Client: My target is a tetratricopeptide repeat-containing protein from Betaproteobacteria, possibly a single domain of it. The site is mostly helical, mixing charged and hydrophobic side chains.

Target sequence: MVFDWFRKGNKPAAKLAAPASSSTELSDEMHGEIKRFCAEGDKQANVKQFAAALTLYWRAFDLLPEPKTDWVAGTWVLAAIGDANFLGGDFEAGRDNLTSAMHYPDAIGNPFLHLRLGQCQFELGALERAADELSRAYMGAGAEIFSKDDPKYFEFLKTRLQRPESGQW

Starting minibinder, 81 residues: MDEETREKIYELLLEKLREIVEERGLDLDEEDIEELAERVLKFIEEDEEDYDAFLEDEDFLEMYAEYMAEGLKLDKRRRRR

Consultant: Every structure and binding effect we discuss is computed, and none is measured.

Client: The first mutant has E46R, L72V and D75E. Binder E46, on helix 2, sits near the target's like-charged D106, while L72 and D75, on helix 4, rest against target H103.

Consultant: It is predicted to bind far more weakly than the start, with no reliable pose. Disturbing two neighbours of H103 may outweigh any relief of charge repulsion.

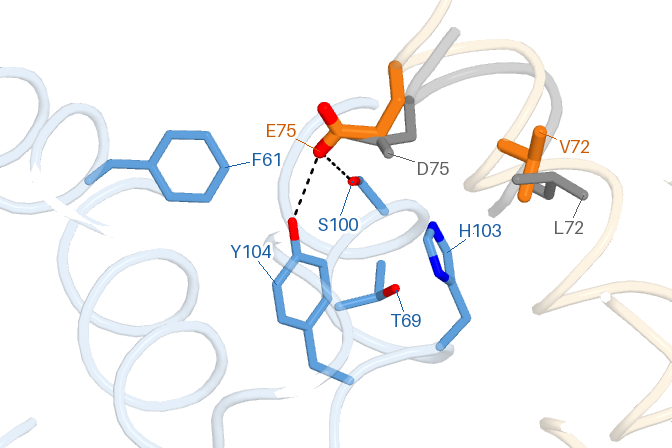
D75E and L72V near target H103, with old side chains gray, new ones orange and target residues blue. Here and below, any dashes link polar atoms that lie close in one sampled model; the text follows the consensus of the predictions, so the two can differ.

Client: What about K42L, D47N and Y64A? Only Y64 has a steady partner, target I108.

Consultant: Much weaker binding is predicted, and the placement is uncertain. Removing the ring probably uncovers hydrophobic I108, though that substitution is not isolated.

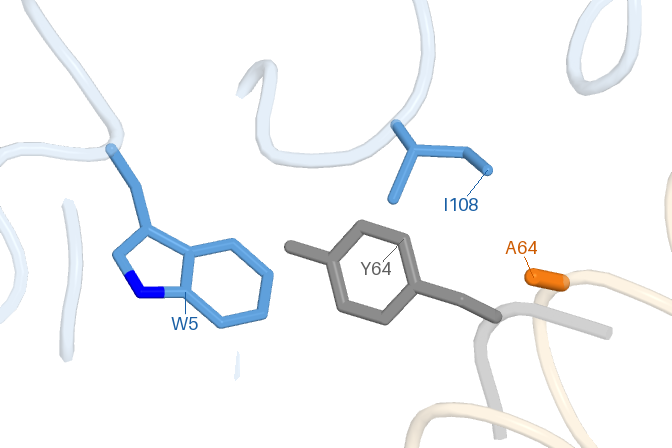
Y64A overlaid on the earlier pose, near target W5 and I108.

Client: And L17I, F43Y and M68F? L17 has no lasting target contact, F43 grazes target I108, and M68 lies against target H103 and I108.

Consultant: This mutant is predicted to bind more weakly. Y43 meets target I108 and G109, and binder M63 gains target D132, but F68 keeps only H103. Binder E70 and L74 lose target R129 and T99, respectively. The losses may outweigh the gains.

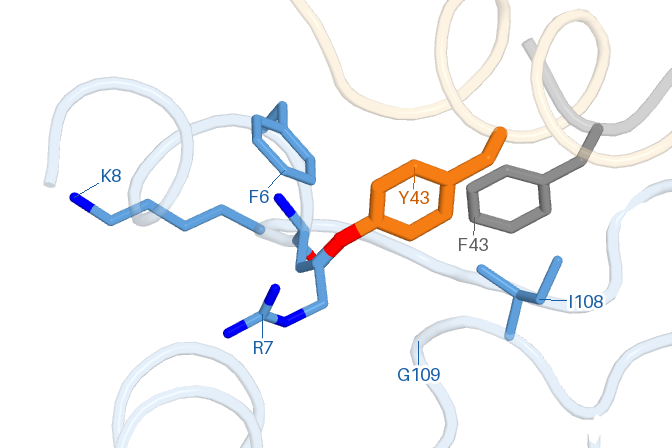
F43Y beside target I108 and G109.

Client: Take E66M, L72Q and R78I. E66 forms a salt bridge with target R129, L72 touches target H103, and R78, in the tail, contacts target W58 and hydrogen-bonds to N97 and S100.

Consultant: The prediction is weaker binding, without a dependable pose. Methionine and isoleucine cannot reproduce those polar bonds, which may contribute.

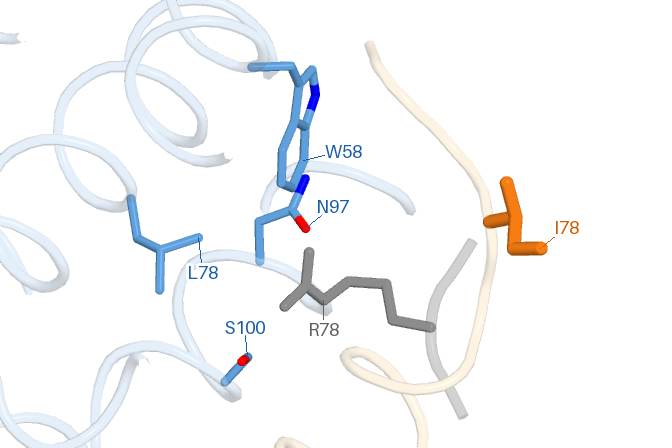
R78I overlaid on the earlier pose, near target W58, N97 and S100.

Client: How do F43L, E46Y and Y67N fare? F43 and E46 lie near target I108 and D106. Y67 nestles among target M102, I108, H114, E133 and R136, hydrogen-bonding to the last two.

Consultant: The mutant is predicted to bind far more weakly, and no clear pose emerges. Asparagine is probably too short to replace tyrosine's ring and hydroxyl, although the other substitutions may share the blame.

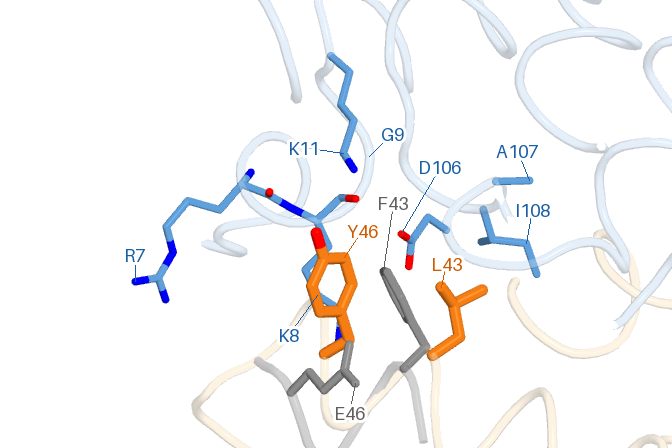
E46Y and F43L overlaid on the earlier pose, near target D106 and I108.

Client: Consider F43Q, E66Y and D75Q, at positions that brush target I108, pair with R129 and touch H103, respectively.

Consultant: Predicted binding weakens sharply, with no settled arrangement. Losing both a salt bridge and a hydrophobic ring could explain it.

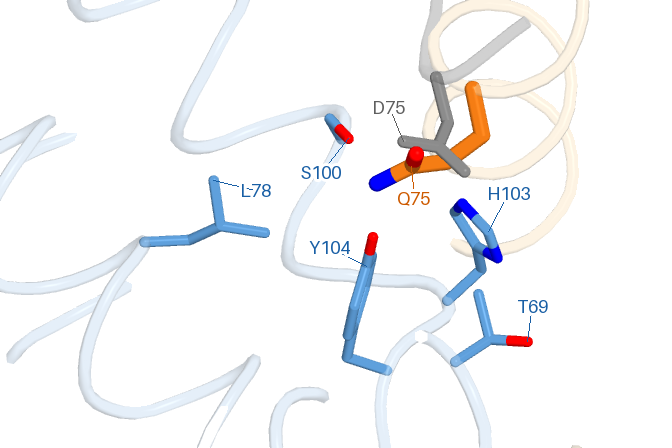
D75Q overlaid on the earlier pose, near target S100 and H103.

Client: What of E46Q, D50E and F54D? E46 is near target D106; the others lack steady target contacts.

Consultant: It is predicted to bind much more weakly, with no trustworthy pose. The contacts don't explain this; perhaps aspartate in helix 3 unsettles the binder's fold.

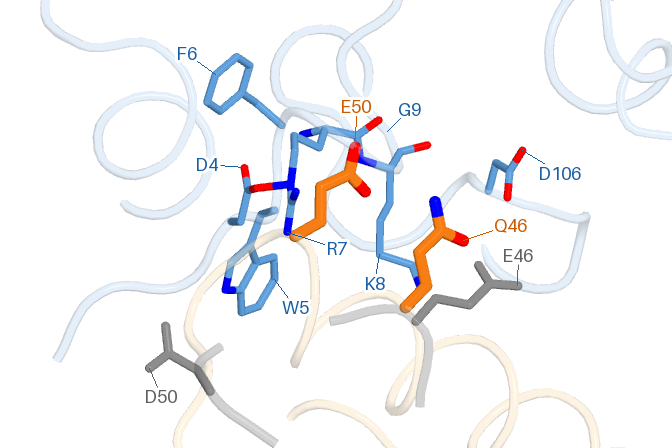
D50E and E46Q overlaid on the earlier pose, near target R7 and D106.

Client: And F43Y, E70S and G71L? F43 skims target I108, E70 pairs with target R129, and G71's backbone hydrogen-bonds to target H103.

Consultant: Far weaker binding is expected, and the pose is unresolved. Leucine may not fit where helix 4 approaches the target so closely.

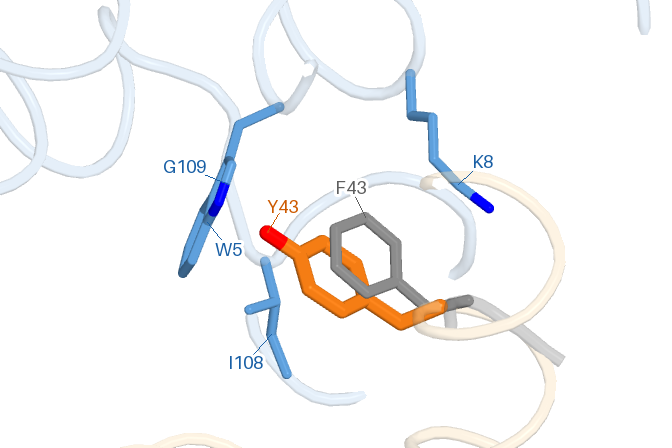
F43Y overlaid on the earlier pose, near target I108 and G109.

Client: Next are E46R, D47N and L74A. E46 faces target D106, D47 has no steady partner, and L74 leans on target D96 and T99.

Consultant: This mutant is predicted to bind more tightly, replacing the start as the running best. The pose shifts: R46 forms a salt bridge with D106, A74 sits against target T99 and S100, and binder R77 pairs with D96. N47 stays unengaged. Turning repulsion into attraction plausibly helps, as may a smaller residue at 74. Still, E46R did not rescue the first mutant. All three substitutions carry forward.

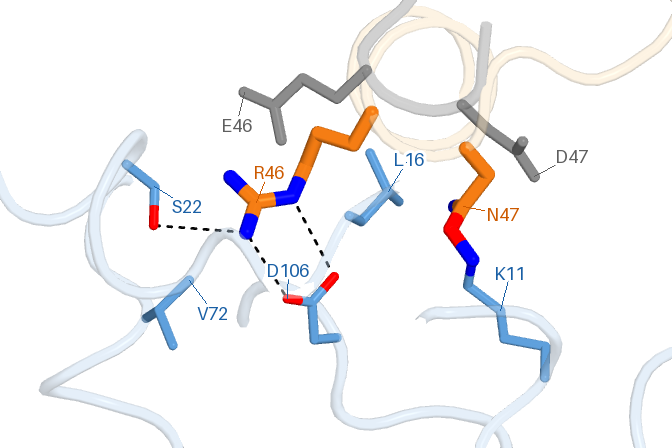
E46R and D47N near target D106, with the old binder overlaid on the new pose.

Client: From there, what about F43M, R46T and G71H? F43 now contacts target W5, R46 pairs with target D106, and G71 lightly touches target T99, S100 and H103.

Consultant: It is predicted to bind far more weakly than the running best, with no reliable placement. Threonine cannot keep the salt bridge, and histidine probably crowds position 71.

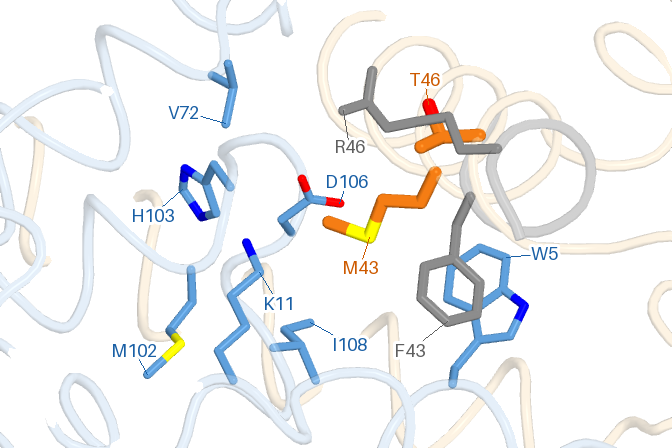
R46T and F43M near target W5 and D106.

Client: And R39M, A53L and A74G? R39 hydrogen-bonds to target H103's backbone, A53 grazes target M1, and A74 meets target T99 and S100.

Consultant: Modelled binding is much weaker and the pose uncertain. Methionine cannot donate that hydrogen bond, and glycine may cost both packing and helix stability.

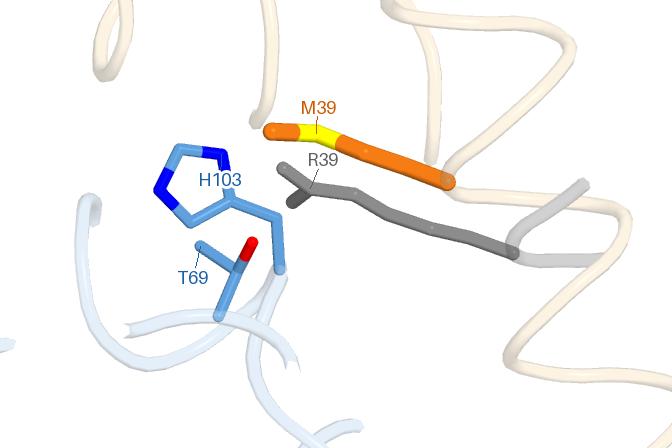
R39M near target T69 and H103.

Client: How about R39D, A74L and R77A? R39 and A74 have those same partners, and R77 pairs with target D96.

Consultant: That mutant is predicted to bind far more weakly, lacking a clear pose. Both arginines' bonds are given up, and leucine may suit the shifted pose less than the original one.

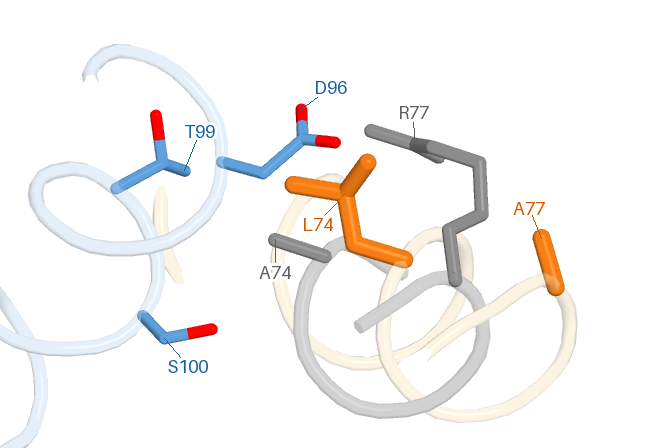
A74L and R77A near target D96, T99 and S100.

Client: Take L17I, R39L and R46E. L17 has no steady target partner, R39 bonds to target H103's backbone, and R46 pairs with target D106.

Consultant: Weaker binding is predicted. L39 loses its contact and E46 again puts like charges together, which probably outweighs a new backbone hydrogen bond from binder R81 to target N97.

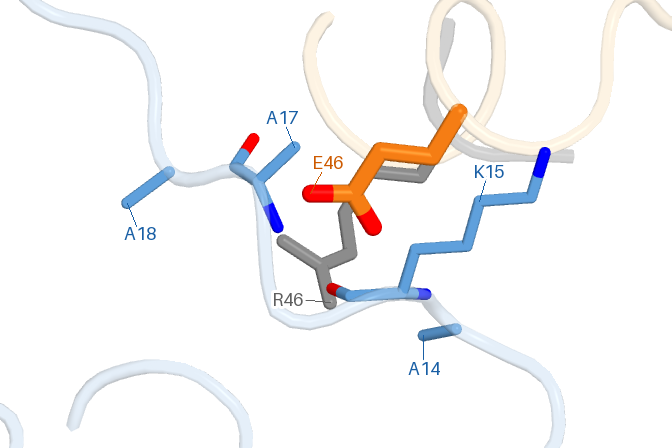
R46E near target K15 and A18, with the old binder overlaid on the new pose.

Client: What about R39K, R46K and G71A? The arginines engage target H103 and D106, while G71 just reaches target T99, S100 and H103.

Consultant: It is predicted to bind more tightly and becomes the running best, keeping all three substitutions. The lysines preserve both interactions, and A71 settles against S100 and H103, though binder R77 now nears the target's positive R95. A methyl group may fill a gap too small for leucine or histidine, but the lysines could contribute too.

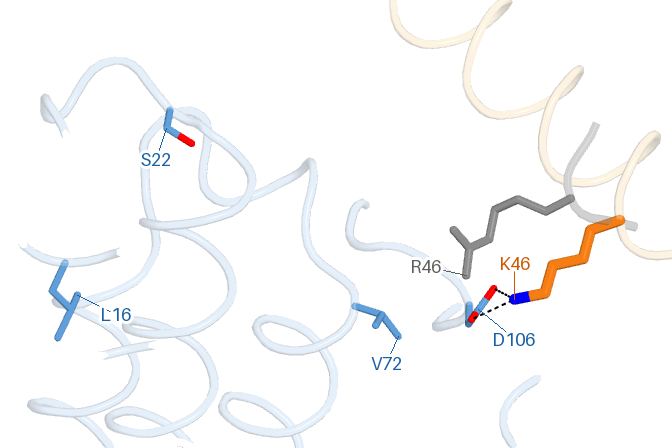
R46K near target V72 and D106.

Client: And A71F, D75N and R79M? A71 rests on target S100 and H103, D75 now hydrogen-bonds to both, and R79 brushes target W58 and N97.

Consultant: Predicted binding falls steeply, with no dependable pose. Phenylalanine likely overfills the gap, and asparagine may weaken the hydrogen bonds.

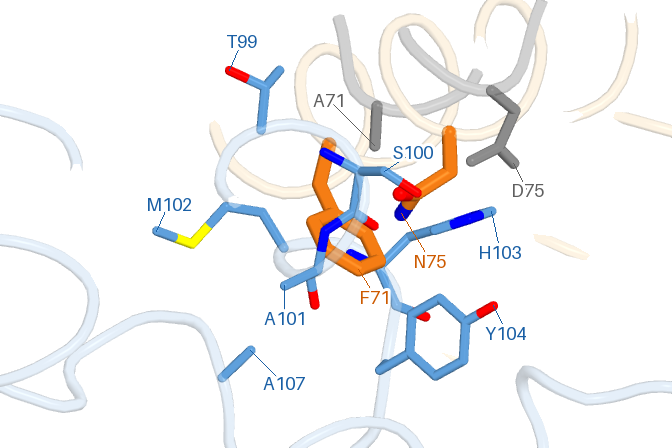
A71F and D75N overlaid on the earlier pose, near target S100 and H103.

Client: Consider K39R, Y67H and A74M. K39 bonds to target H103's backbone, Y67 occupies its pocket by target E133 and R136, and A74 touches target D96, T99 and S100.

Consultant: This one is predicted to bind more weakly, in a different pose. R39 lies by target E92 and R95, H67 contacts target W58 and hydrogen-bonds to D62, and M74 has no steady partner. Since arginine at 39 was tolerated earlier, the other substitutions are likelier causes.

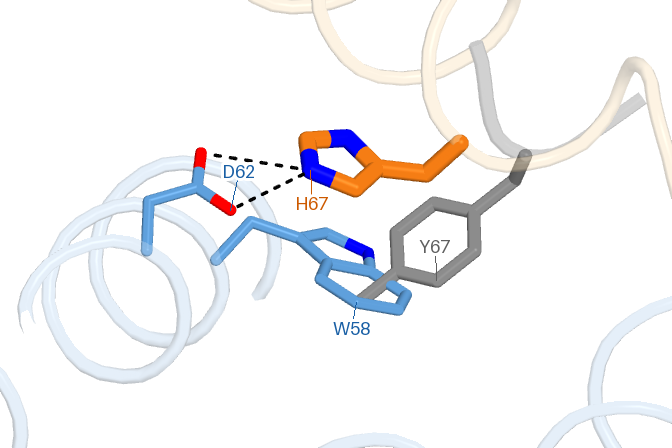
Y67H near target W58 and D62, with the old binder overlaid on the new pose.

Client: What of R77Y, R79Q and R81T? R77 pairs with target D96, and R79 skims target W58 and N97. R81 pairs with target D90, touches A93 and makes a backbone hydrogen bond to N85.

Consultant: It is predicted to bind far more weakly. The pose shifts, Y77 and Q79 have no lasting contacts, and T81 makes backbone hydrogen bonds to target W58, N85 and N97. These apparently cannot replace two salt bridges.

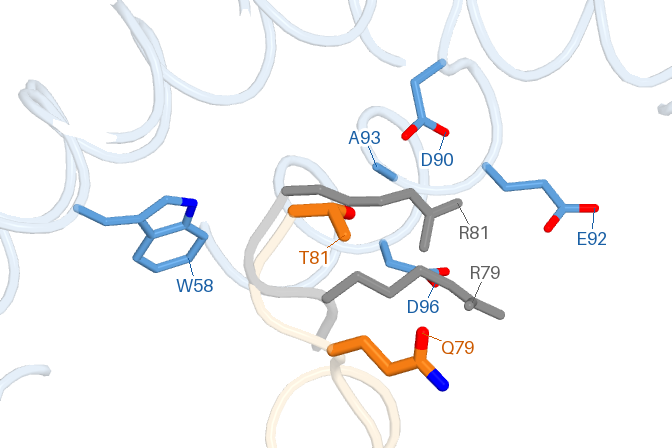
R81T and R79Q near target W58, D90 and D96.

Client: Which design is best overall?

Consultant: The one carrying R39K, E46K, D47N, G71A and L74A, which is predicted to bind far more tightly than the start, with a confidently modelled interface.

Its sequence: MDEETREKIYELLLEKLREIVEERGLDLDEEDIEELAEKVLKFIEKNEEDYDAFLEDEDFLEMYAEYMAEALKADKRRRRR

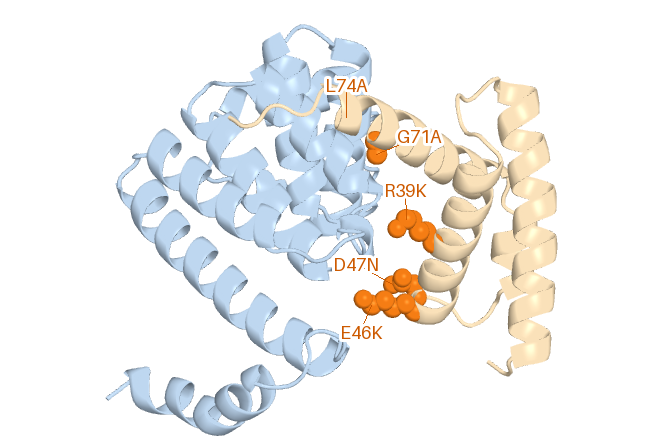
The final complex, with the target pale blue, the binder pale orange and side chains that differ from the start as orange spheres.

Client: So what does this target want from a binder?

Consultant: Substitutions came in groups, so individual roles are inferred. The predictions favor a close-fitting helix 4, with tyrosine at 67 bonding to target E133 and R136, and binder M63, Y64 and M68 covering target R136, I108 and H103. They favor alanines at 71 and 74, and aspartate at 75 to bond with target S100 and H103.

Around that core, they favor positive side chains: binder 39 for target H103's backbone, and 46, 77, 80 and 81 for target D106, D96, D62 and D90, respectively, with binder R78 and R80 against target W58. They argue against bulk at 71, acids at 39 or 46, shrinking the tyrosines at 64 and 67, and stripping the C-terminal arginines.